Interviewer: The target is Peptidase E from the Bacteroidota/Chlorobiota group.

Target sequence: MINILTIISFLFAHKFYVSVSYIEYDNERKAIEVQKKIFFDDLEFVIKEKHNLSSFDILKSEKDTVDKYIESYLYENILFDIDGIKRKINYLGHEHLNGTINCYFEVLEVDKFENFLIKDTSLFSAFDSQENLIYLEMDNNLYTIRLKYPKTSEEIRLKH

Starting minibinder: MTLEERRAKRIQARADFLAYLKEKGLSEEQQKELLVKQQLGPDGDADNAIENSDEILKEYLKQ

Co-folded model of the target and the binder:
């Protein structure tokens, strides 16, 4: 009985379920550029569940196969709305960096804008405490967005 | 080191870093903030975070 309380305390140690997206506007390319960083095991889990895979190792699998899974997953969970117009993402690729999967994607043909809305439901279906942090840099201003179920989106009016 | 060992090392490094911060008395918000900065930041590196955790904490507390 004495050791049960100690064991229970140890077993309740929290893992933080969090992702981070770094977003910036590239005026020369007329593009919103995104780097989304996800712990490799969290992303692996949701891909396995979505496709009912018995065996999938996101670090071992062929790069093109992983890219297809990530692209599909991001397409289903992330939406940009710019000045009231819904925009789709253009997936560029990923890389494995020391425990994270860094996903690269963009929105093309974007003129300067005043209103930015992002919806991001990635990982919400798997982890009750998931928080998707978003940092938007535009015109030397930094905007911070925190999405946690049931909050799936946020709209920011940019400063000039 | 095999791929499976490398994989386990990544998971353990994250867990060890958080356990270290908890042992040092940081709040859950401080632990999350440092986890994000050191592992999900632009130059994030989970191995570096655990290997240099004393220096990282020292700099954090200086703010």
């Amino acid at each position: 009985m004495i050791n049960i309380l100690t064991i229970i305390s140890f077993l309740f140690a929290h893992k933080f379920y969090v992702s981070v997206s770094y977003i910036e506007y590239d005026n020369e390319r007329k593009a919103i550029e995104v780097q989304k960083k996800i712990f490799f095991d969290d992303l692996e889990f949701v891909i396995k569940e979505k496709h009912n895979l018995s065996s999938f190792d996101i670090l071992k699998s062929e790069k093109d196969t992983v890219d297809k899974y990530i692209e599909s997953y991001l397409y289903e969970n992330i939406l940009f709305d710019i000045d009231g117009i819904k925009r789709k993402i253009n997936y560029l690729g990923h890389e494995h960096l020391n425990g994270t999967i860094n996903c690269y994607f963009e929105v093309l043909e974007v003129d300067k804008f005043e209103n930015f809305l992002i919806k991001d439901t990635s990982l919400f279906s798997a982890f009750d405490s998931q928080e998707n942090l978003i940092y938007l840099e535009m015109d030397n201003n930094l905007y911070t967005i925190r999405l946690k179920y049931p909050k799936t989106s946020e709209e920011i009016r940019l400063k000039h | 080191m095999t791929l499976e060992e490398r994989r386990a090392k990544r998971i353990q490094a994250r867990a060890d870093f958080l356990a270290y911060l908890k042992e040092k008395g940081l709040s859950e918000e401080q632990q999350k903030e440092l986890l994000v900065k050191q592992q999900l930041g632009p130059d994030g590196d989970a191995d570096n975070a655990i290997e240099n955790s004393d220096e990282i904490l020292k700099e954090y507390l200086k703010q």

All structures and binding effects here are computed, not measured, and may be mistaken.

What does p.Arg10Gln+p.Lys32Phe do to the binder?

Designer: It is predicted to bind better and becomes the working design. On helix 1, Gln10 hydrogen-bonds to the target's His96, where arginine bonded to Asn98. On helix 2, Phe32 gives up lysine's salt bridge to the target's Glu131 but spreads across Phe16, Val18, Glu131, Leu133 and Arg146. A ring plausibly suits that partly greasy surface, though either edit could supply the gain.

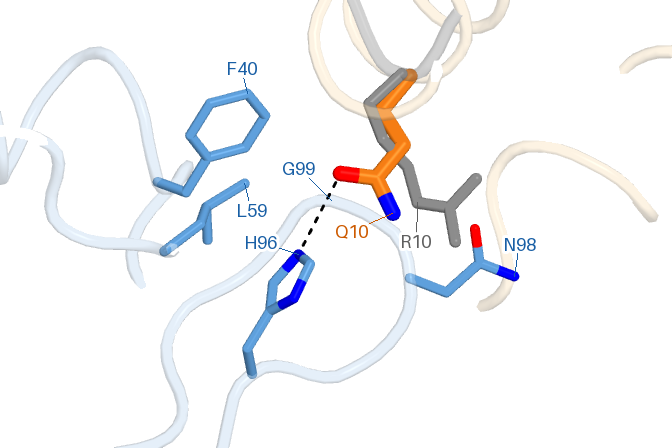
p.Arg10Gln near the target's Phe40, His96 and Asn98, with the old side chain gray, the new one orange and target residues blue. Only one of the repeated predictions is pictured each time, with dashes for its possible hydrogen bonds; some don't hold up in repeat predictions, and the text doesn't count them.

Interviewer: What about p.Glu28Ser+p.Gln39Tyr, both on helix 2?

Designer: That is inferior by the score, so the working design stays. Glu28 rests against the target's Phe16, which the shorter serine hardly reaches. Tyr39 settles onto the target's Phe39, which glutamine only grazes, but the binder's Phe32 loses Arg146. The new aromatic contact apparently cannot offset the losses.

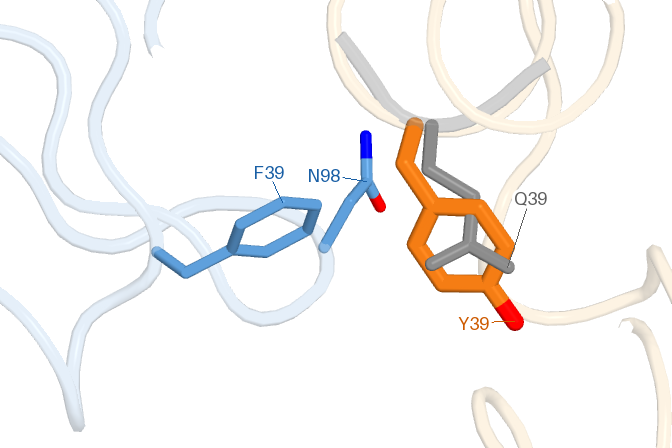
p.Gln39Tyr beside the target's Phe39 and Asn98.

Interviewer: And p.Leu3Ile+p.Asp47Glu?

Designer: The pair is predicted to be beneficial, and both edits are carried forward. Ile3, early in helix 1, meets the target's Leu59 and Lys60 just as leucine does. The visible difference is on helix 3: Asp47 has no lasting contact, while Glu47 lies against the target's Asn98 and hydrogen-bonds to it, backbone included. An extra methylene probably provides the reach, although the edits are not separated.

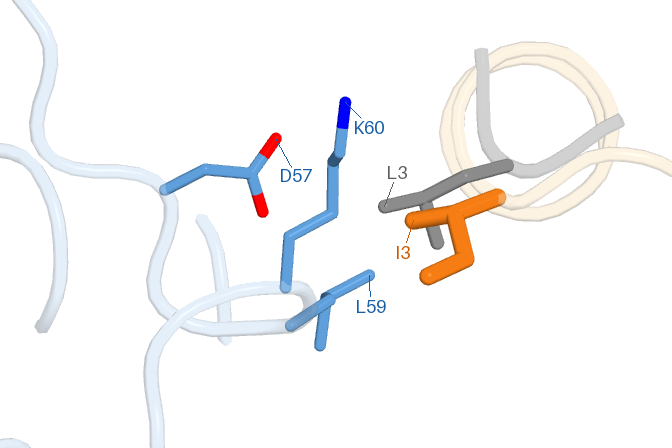
p.Leu3Ile with the target's Asp57, Leu59 and Lys60.

Interviewer: How does p.Ala15Glu fare?

Designer: It is predicted to be neutral and is not kept. Neither side chain at this helix 1 position holds on to the target, so the added charge presumably has little to act on. The binder's Glu47 loses its backbone bond to the target's Asn98 without evident cost.

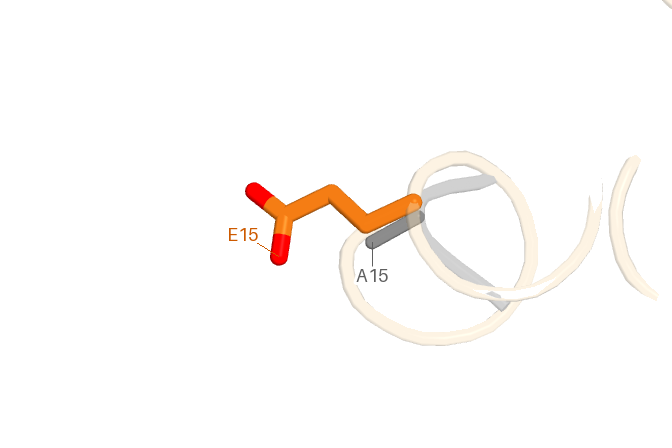
p.Ala15Glu, with no target residue near enough to draw.

Interviewer: What happens with p.Glu47Gln?

Designer: The prediction is that it binds worse, so glutamate stays. Gln47 still touches the target's Asn98 but makes no hydrogen bonds to it. Since the two side chains are almost the same size, I infer that the carboxylate, a stronger acceptor than an amide, matters as well as length.

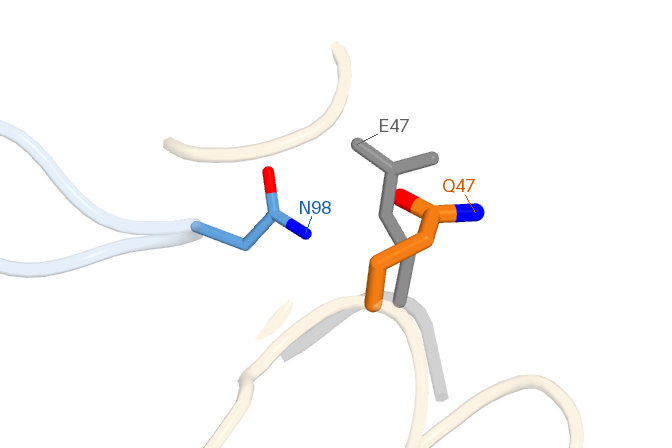
p.Glu47Gln next to the target's Asn98.

Interviewer: Take p.Arg6Gln+p.Leu40Asn.

Designer: This step is predicted to be very harmful and is dropped. Gln6 loses arginine's hydrogen bond to the target's His96. Leu40, on helix 2, nestles among the target's Val18, Val20, Lys37 and Phe39, whereas Asn40 touches only Val20 and Tyr22, keeping the backbone bond to Tyr22. The following binder loop also loses its backbone bonds to Lys37. A polar amide in a hydrophobic hollow is the likelier culprit.

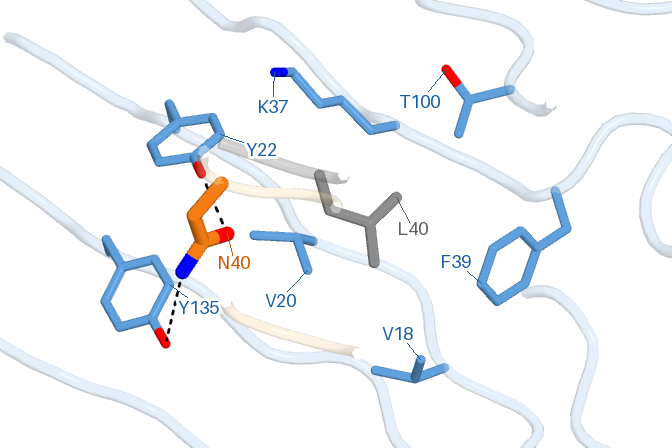
p.Leu40Asn among the target's Val18, Val20, Tyr22, Lys37 and Phe39.

Interviewer: And p.Leu40Trp by itself?

Designer: It is far inferior by the score, and leucine remains. No reliable bound arrangement emerges, so there are no new contacts to read. Tryptophan is probably too large for the space leucine fills against the target's strands. Together with asparagine, it suggests that this site needs both hydrophobicity and the proper size.

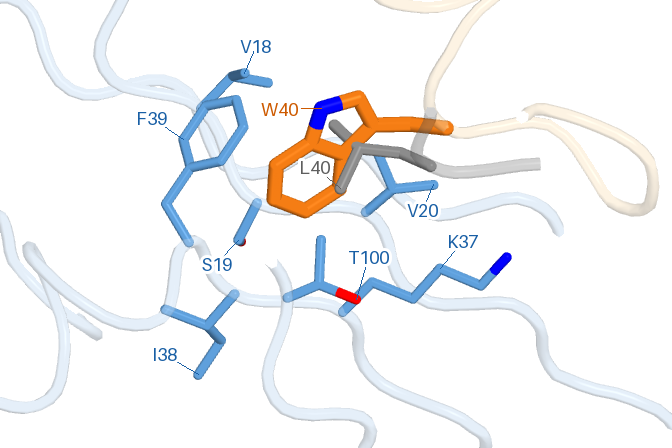
p.Leu40Trp with the target's Val18, Val20, Lys37 and Phe39.

Interviewer: What comes of p.Ile3Glu+p.Gly44Phe?

Designer: Much worse binding is predicted, and neither edit is adopted. Glu3 abandons isoleucine's contacts with the target's Leu59 and Lys60, with no steady salt bridge in return. Phe44 leans on the target's Asn98, which glycine only brushes, but the binder's Gln10 loses its hold on Asn98 and its bond to Gly99. Lost hydrophobic contact, a loop deprived of glycine's flexibility, or both could be responsible.

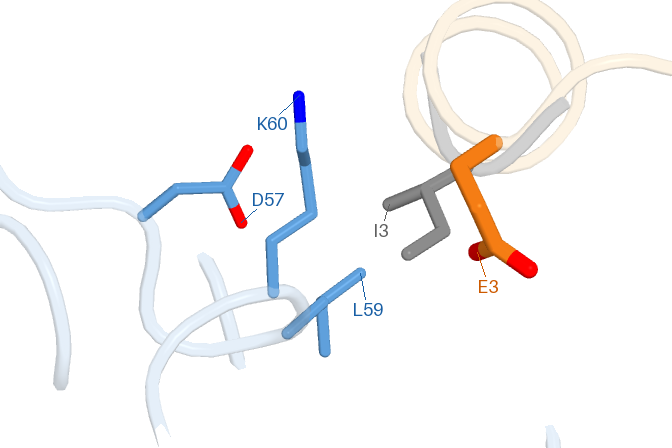
p.Ile3Glu near the target's Asp57, Leu59 and Lys60.

Interviewer: How about p.Arg6Leu+p.Phe32Trp?

Designer: They are predicted to be harmless but bring no gain, so the working design is unchanged. Leu6 replaces a hydrogen bond to the target's His96 with nonpolar contact. Trp32 covers much the same surface as phenylalanine, though it and the binder's Val36 lose the target's Leu133. Both positions seem tolerant, unless opposing effects cancel.

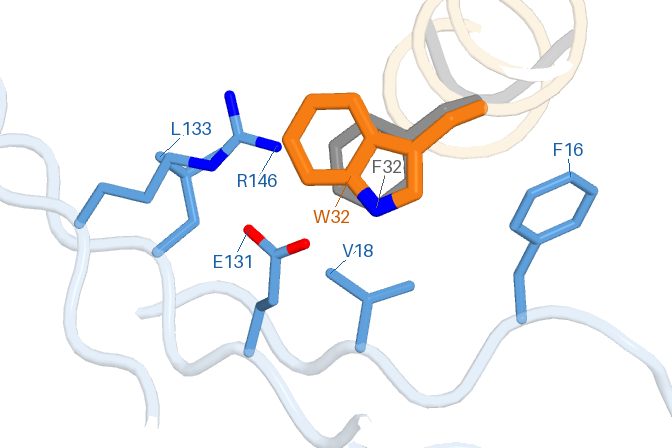
p.Phe32Trp against the target's Phe16, Val18, Glu131, Leu133 and Arg146.

Interviewer: What is the result of p.Leu35Ala+p.Gln39Ala?

Designer: A strongly deleterious effect is predicted, and the step is discarded. On helix 2, Leu35 spans the target's Phe16 and Phe39, while alanine reaches only Phe16. The binder's Gln31 also loses Phe16. Ala39 does touch the target's Phe39, and glutamine contributes little there, so I suspect the gap left by leucine between the aromatic rings.

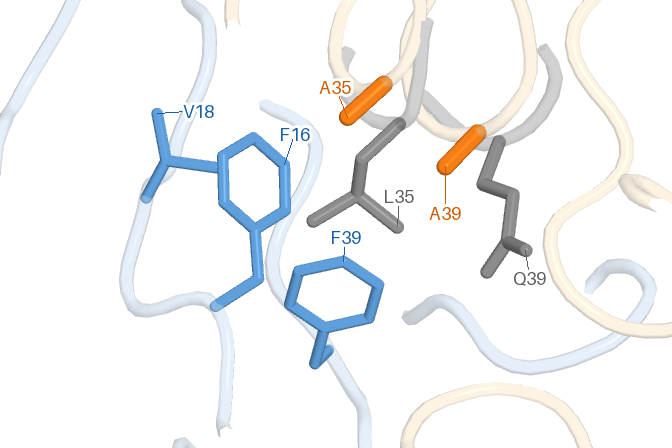
p.Leu35Ala+p.Gln39Ala facing the target's Phe16, Val18 and Phe39.

Interviewer: Next is p.Ile3Val+p.Gln10Lys.

Designer: This is predicted to bind far worse, so we keep the working design. The smaller Val3 retains the target's Lys60 but misses Leu59. Lys10 touches the target's Phe40 and His96 without glutamine's hydrogen bonds to His96 and the Gly99 backbone. The binder's Ala46 and Glu47 lose their bonds to Asn98 too. Lysine cannot accept hydrogen bonds, which may unsettle this network, though valine could share the blame.

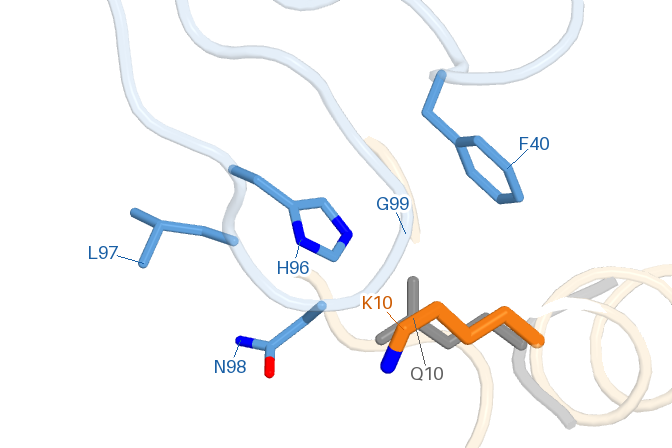
p.Gln10Lys near the target's Phe40, His96, Asn98 and Gly99.

Interviewer: And p.Arg14Trp+p.Glu47Ile?

Designer: By the score it is greatly inferior, with no trustworthy placement on the target, and it is set aside. Arg14, on helix 1, ordinarily lies against the target's Phe39 and forms a salt bridge with Asp41, while Glu47 bonds to Asn98. Neither replacement can reproduce those charged interactions, but their individual costs are unknown.

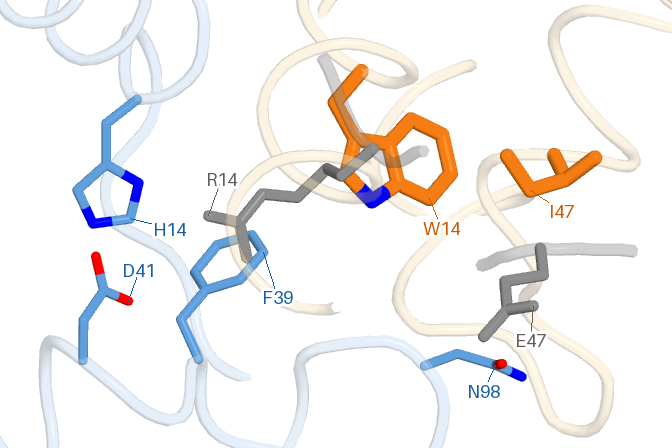
p.Arg14Trp+p.Glu47Ile with the target's His14, Phe39, Asp41 and Asn98.

Interviewer: What does p.Gly41Glu+p.Ala46Asn do?

Designer: It is predicted to be very harmful and goes no further. Glu41, in the loop, keeps glycine's backbone bond to the target's Lys37. On helix 3, Asn46 bonds to the backbone of the target's Asn98, in place of alanine's backbone-to-backbone link. However, the binder's Leu40 loses its bond to Tyr22, and Asp45 leaves Asn98. The larger side chains may distort the turn between the helices.

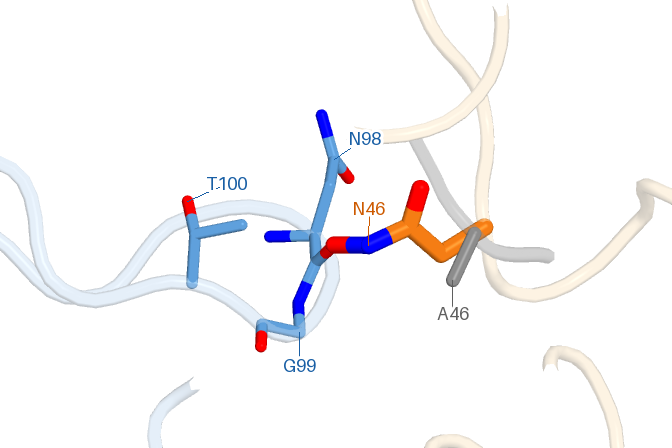
p.Ala46Asn beside the target's Asn98, Gly99 and Thr100.

Interviewer: Consider p.Gln10Tyr+p.Gln39Phe.

Designer: The predicted effect is neutral, and neither is retained. Tyr10 covers the target's Phe40, His96, Asn98 and Gly99 but lacks glutamine's hydrogen bonds. The binder's new Phe39 meets the target's Phe39, while Ala46 loses its link to Asn98. Added aromatic contact may roughly repay the missing bonds.

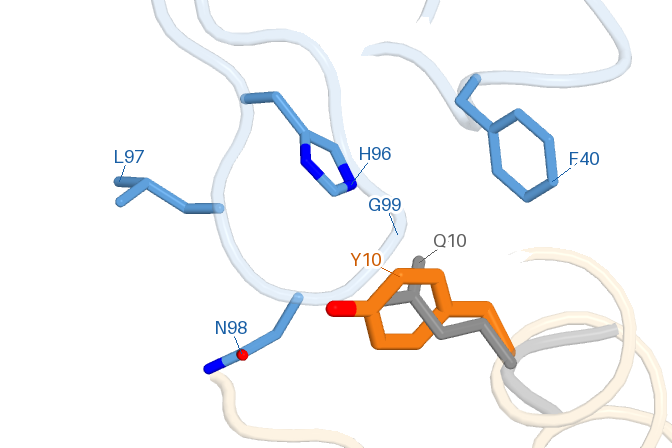
p.Gln10Tyr with the target's Phe40, His96, Asn98 and Gly99.

Interviewer: What about p.Gln10Glu alone?

Designer: It is superior by the score and joins the working design. Glu10 keeps glutamine's contacts with the target's Phe40, Asn98 and Gly99, and its hydrogen bonds to His96 and the Gly99 backbone. The binder's Arg6 now also rests on His96, while Pro42 loses its bond to the target's Lys37. These shifts do not clearly explain the gain. Perhaps a carboxylate accepts the same bonds more strongly, or complements the binder's nearby arginines.

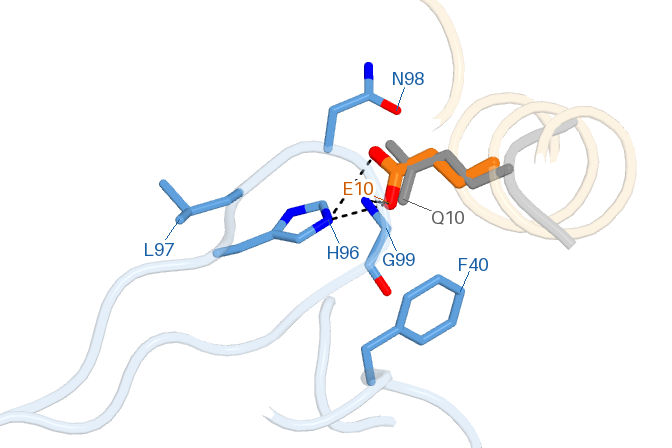
p.Gln10Glu with the target's Phe40, His96, Asn98 and Gly99.

Interviewer: How does p.Glu10Tyr+p.Phe32Leu compare?

Designer: Worse binding is predicted, so Glu10 and Phe32 stay. Tyrosine again covers the site without hydrogen bonds. Leu32 reaches the target's Phe16 and Val18 but not Glu131, Leu133 or Arg146, although the binder's Glu29 gains a salt bridge to Arg146. Losing the carboxylate and shrinking the contact area could each contribute.

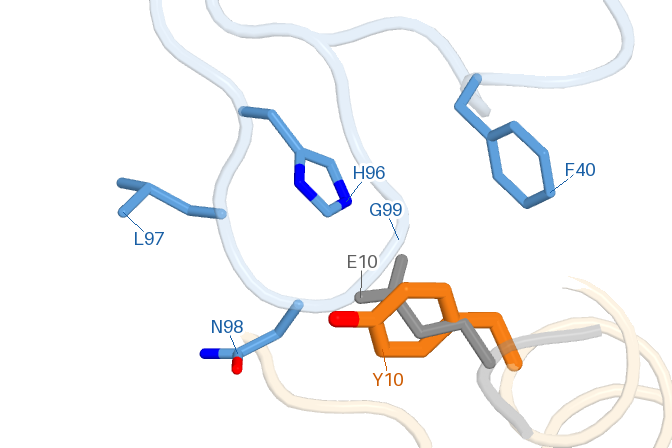
p.Glu10Tyr near the target's Phe40, His96, Asn98 and Gly99.

Interviewer: And p.Arg14Ala+p.Val36Phe?

Designer: That is predicted to be highly deleterious and is rejected, with no dependable complex to inspect. Alanine cannot supply Arg14's salt bridge to the target's Asp41 or its reach to Phe39. On helix 2, Val36 fits against the target's Val18 and Leu133, where a phenyl ring may be too bulky. Either could be enough.

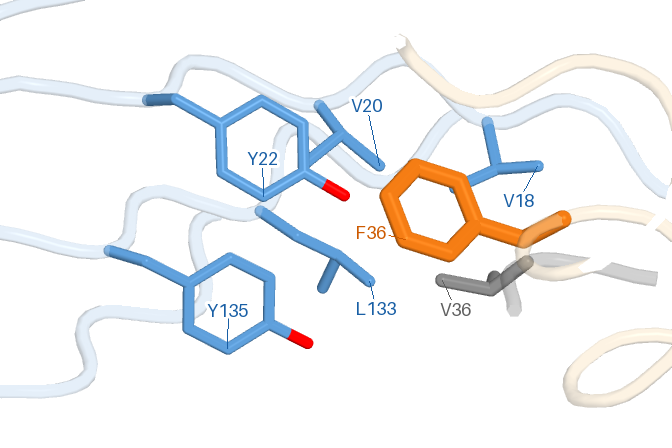
p.Val36Phe, overlaid on the working design's pose, near the target's Val18, Val20 and Leu133.

Interviewer: What happens with p.Ile3Arg+p.Val36Ile?

Designer: It is far inferior by the score, leaving the working design as it is. Arg3 still touches the target's Lys60, but trades nonpolar contact with Leu59 for a bond to its backbone. Ile36 meets the same target residues as valine, while the binder's Phe32 loses Arg146. Positive charge beside Lys60 or crowding at position 36 might hurt, but the contacts do not account for so large a drop.

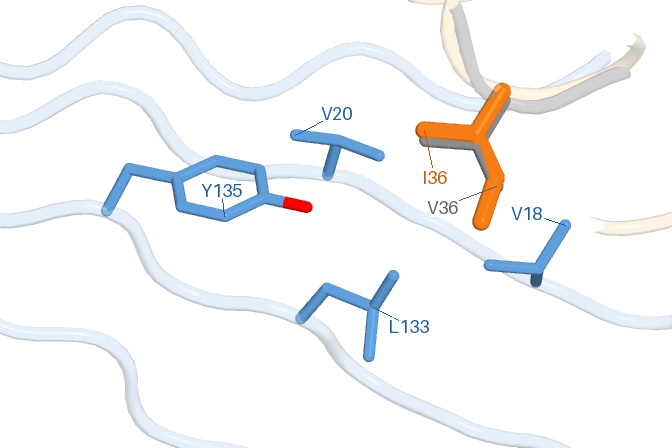
p.Val36Ile against the target's Val18, Val20, Leu133 and Tyr135.

Interviewer: What about p.Gln39Ile+p.Ala46Pro?

Designer: The pair is predicted to be harmful and is not taken up. Ile39 gains contact with the target's Phe39. Pro46 touches the target's Asn98 but loses alanine's backbone bond, as might be expected of a residue with no amide hydrogen. The binder's Val36 also loses Val18, and Leu40 loses Lys37, suggesting that helix 2 sits differently.

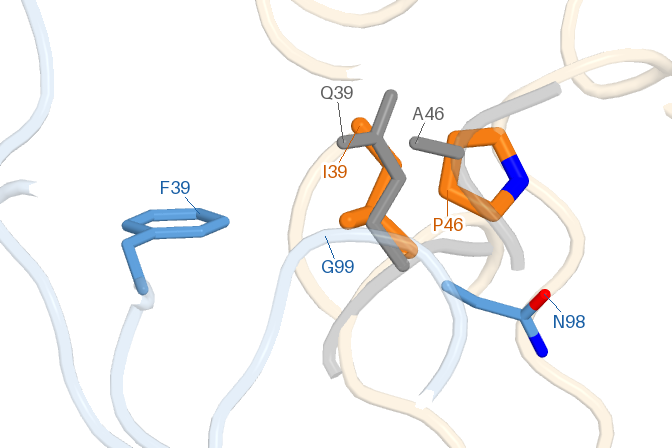
p.Gln39Ile+p.Ala46Pro near the target's Phe39, Asn98 and Gly99.

Interviewer: Which design is best overall?

Designer: The one carrying p.Leu3Ile+p.Arg10Glu+p.Lys32Phe+p.Asp47Glu relative to the start. It is predicted to bind far better than the starting binder, with a confidently modelled interface.

Final sequence: MTIEERRAKEIQARADFLAYLKEKGLSEEQQFELLVKQQLGPDGDAENAIENSDEILKEYLKQ

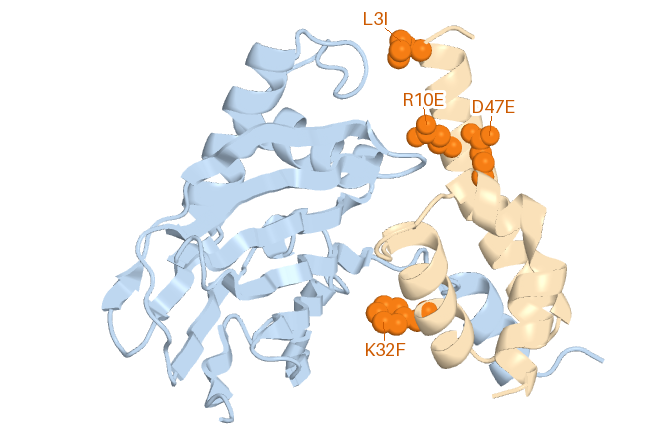
The whole final complex, with the target pale blue, the binder pale orange and side chains that differ from the start as orange spheres.

Interviewer: What does this target want from a binder?

Designer: The predictions favor a closely fitted hydrophobic face on helix 2: an aromatic ring at 32, leucine at 35, valine at 36 and leucine at 40. These cover the target's Phe16, Val18, Val20, Phe39 and Leu133. They also favor glutamates at binder positions 10 and 47, bonding to the target loop from His96 to Gly99.

On helix 1, the favored design has Ile3 against the target's Leu59 and Lys60, and Arg14 paired with Asp41. Its Arg7 bridges to the target's Glu44 and Asp57 and, with Ile11, covers Phe40, though neither binder position is varied. Positions 6 and 15 appear forgiving, and extra contact from 39 brings no evident gain.

The clearest things to avoid are tryptophan at 40 and trading either glutamate for glutamine. On the less certain evidence of paired edits, the predictions also disfavor a polar residue at 40, charge at 3, lysine at 10, removing Arg14, shrinking 35, enlarging 36, and replacing Gly41, Gly44 or Ala46 around the turn.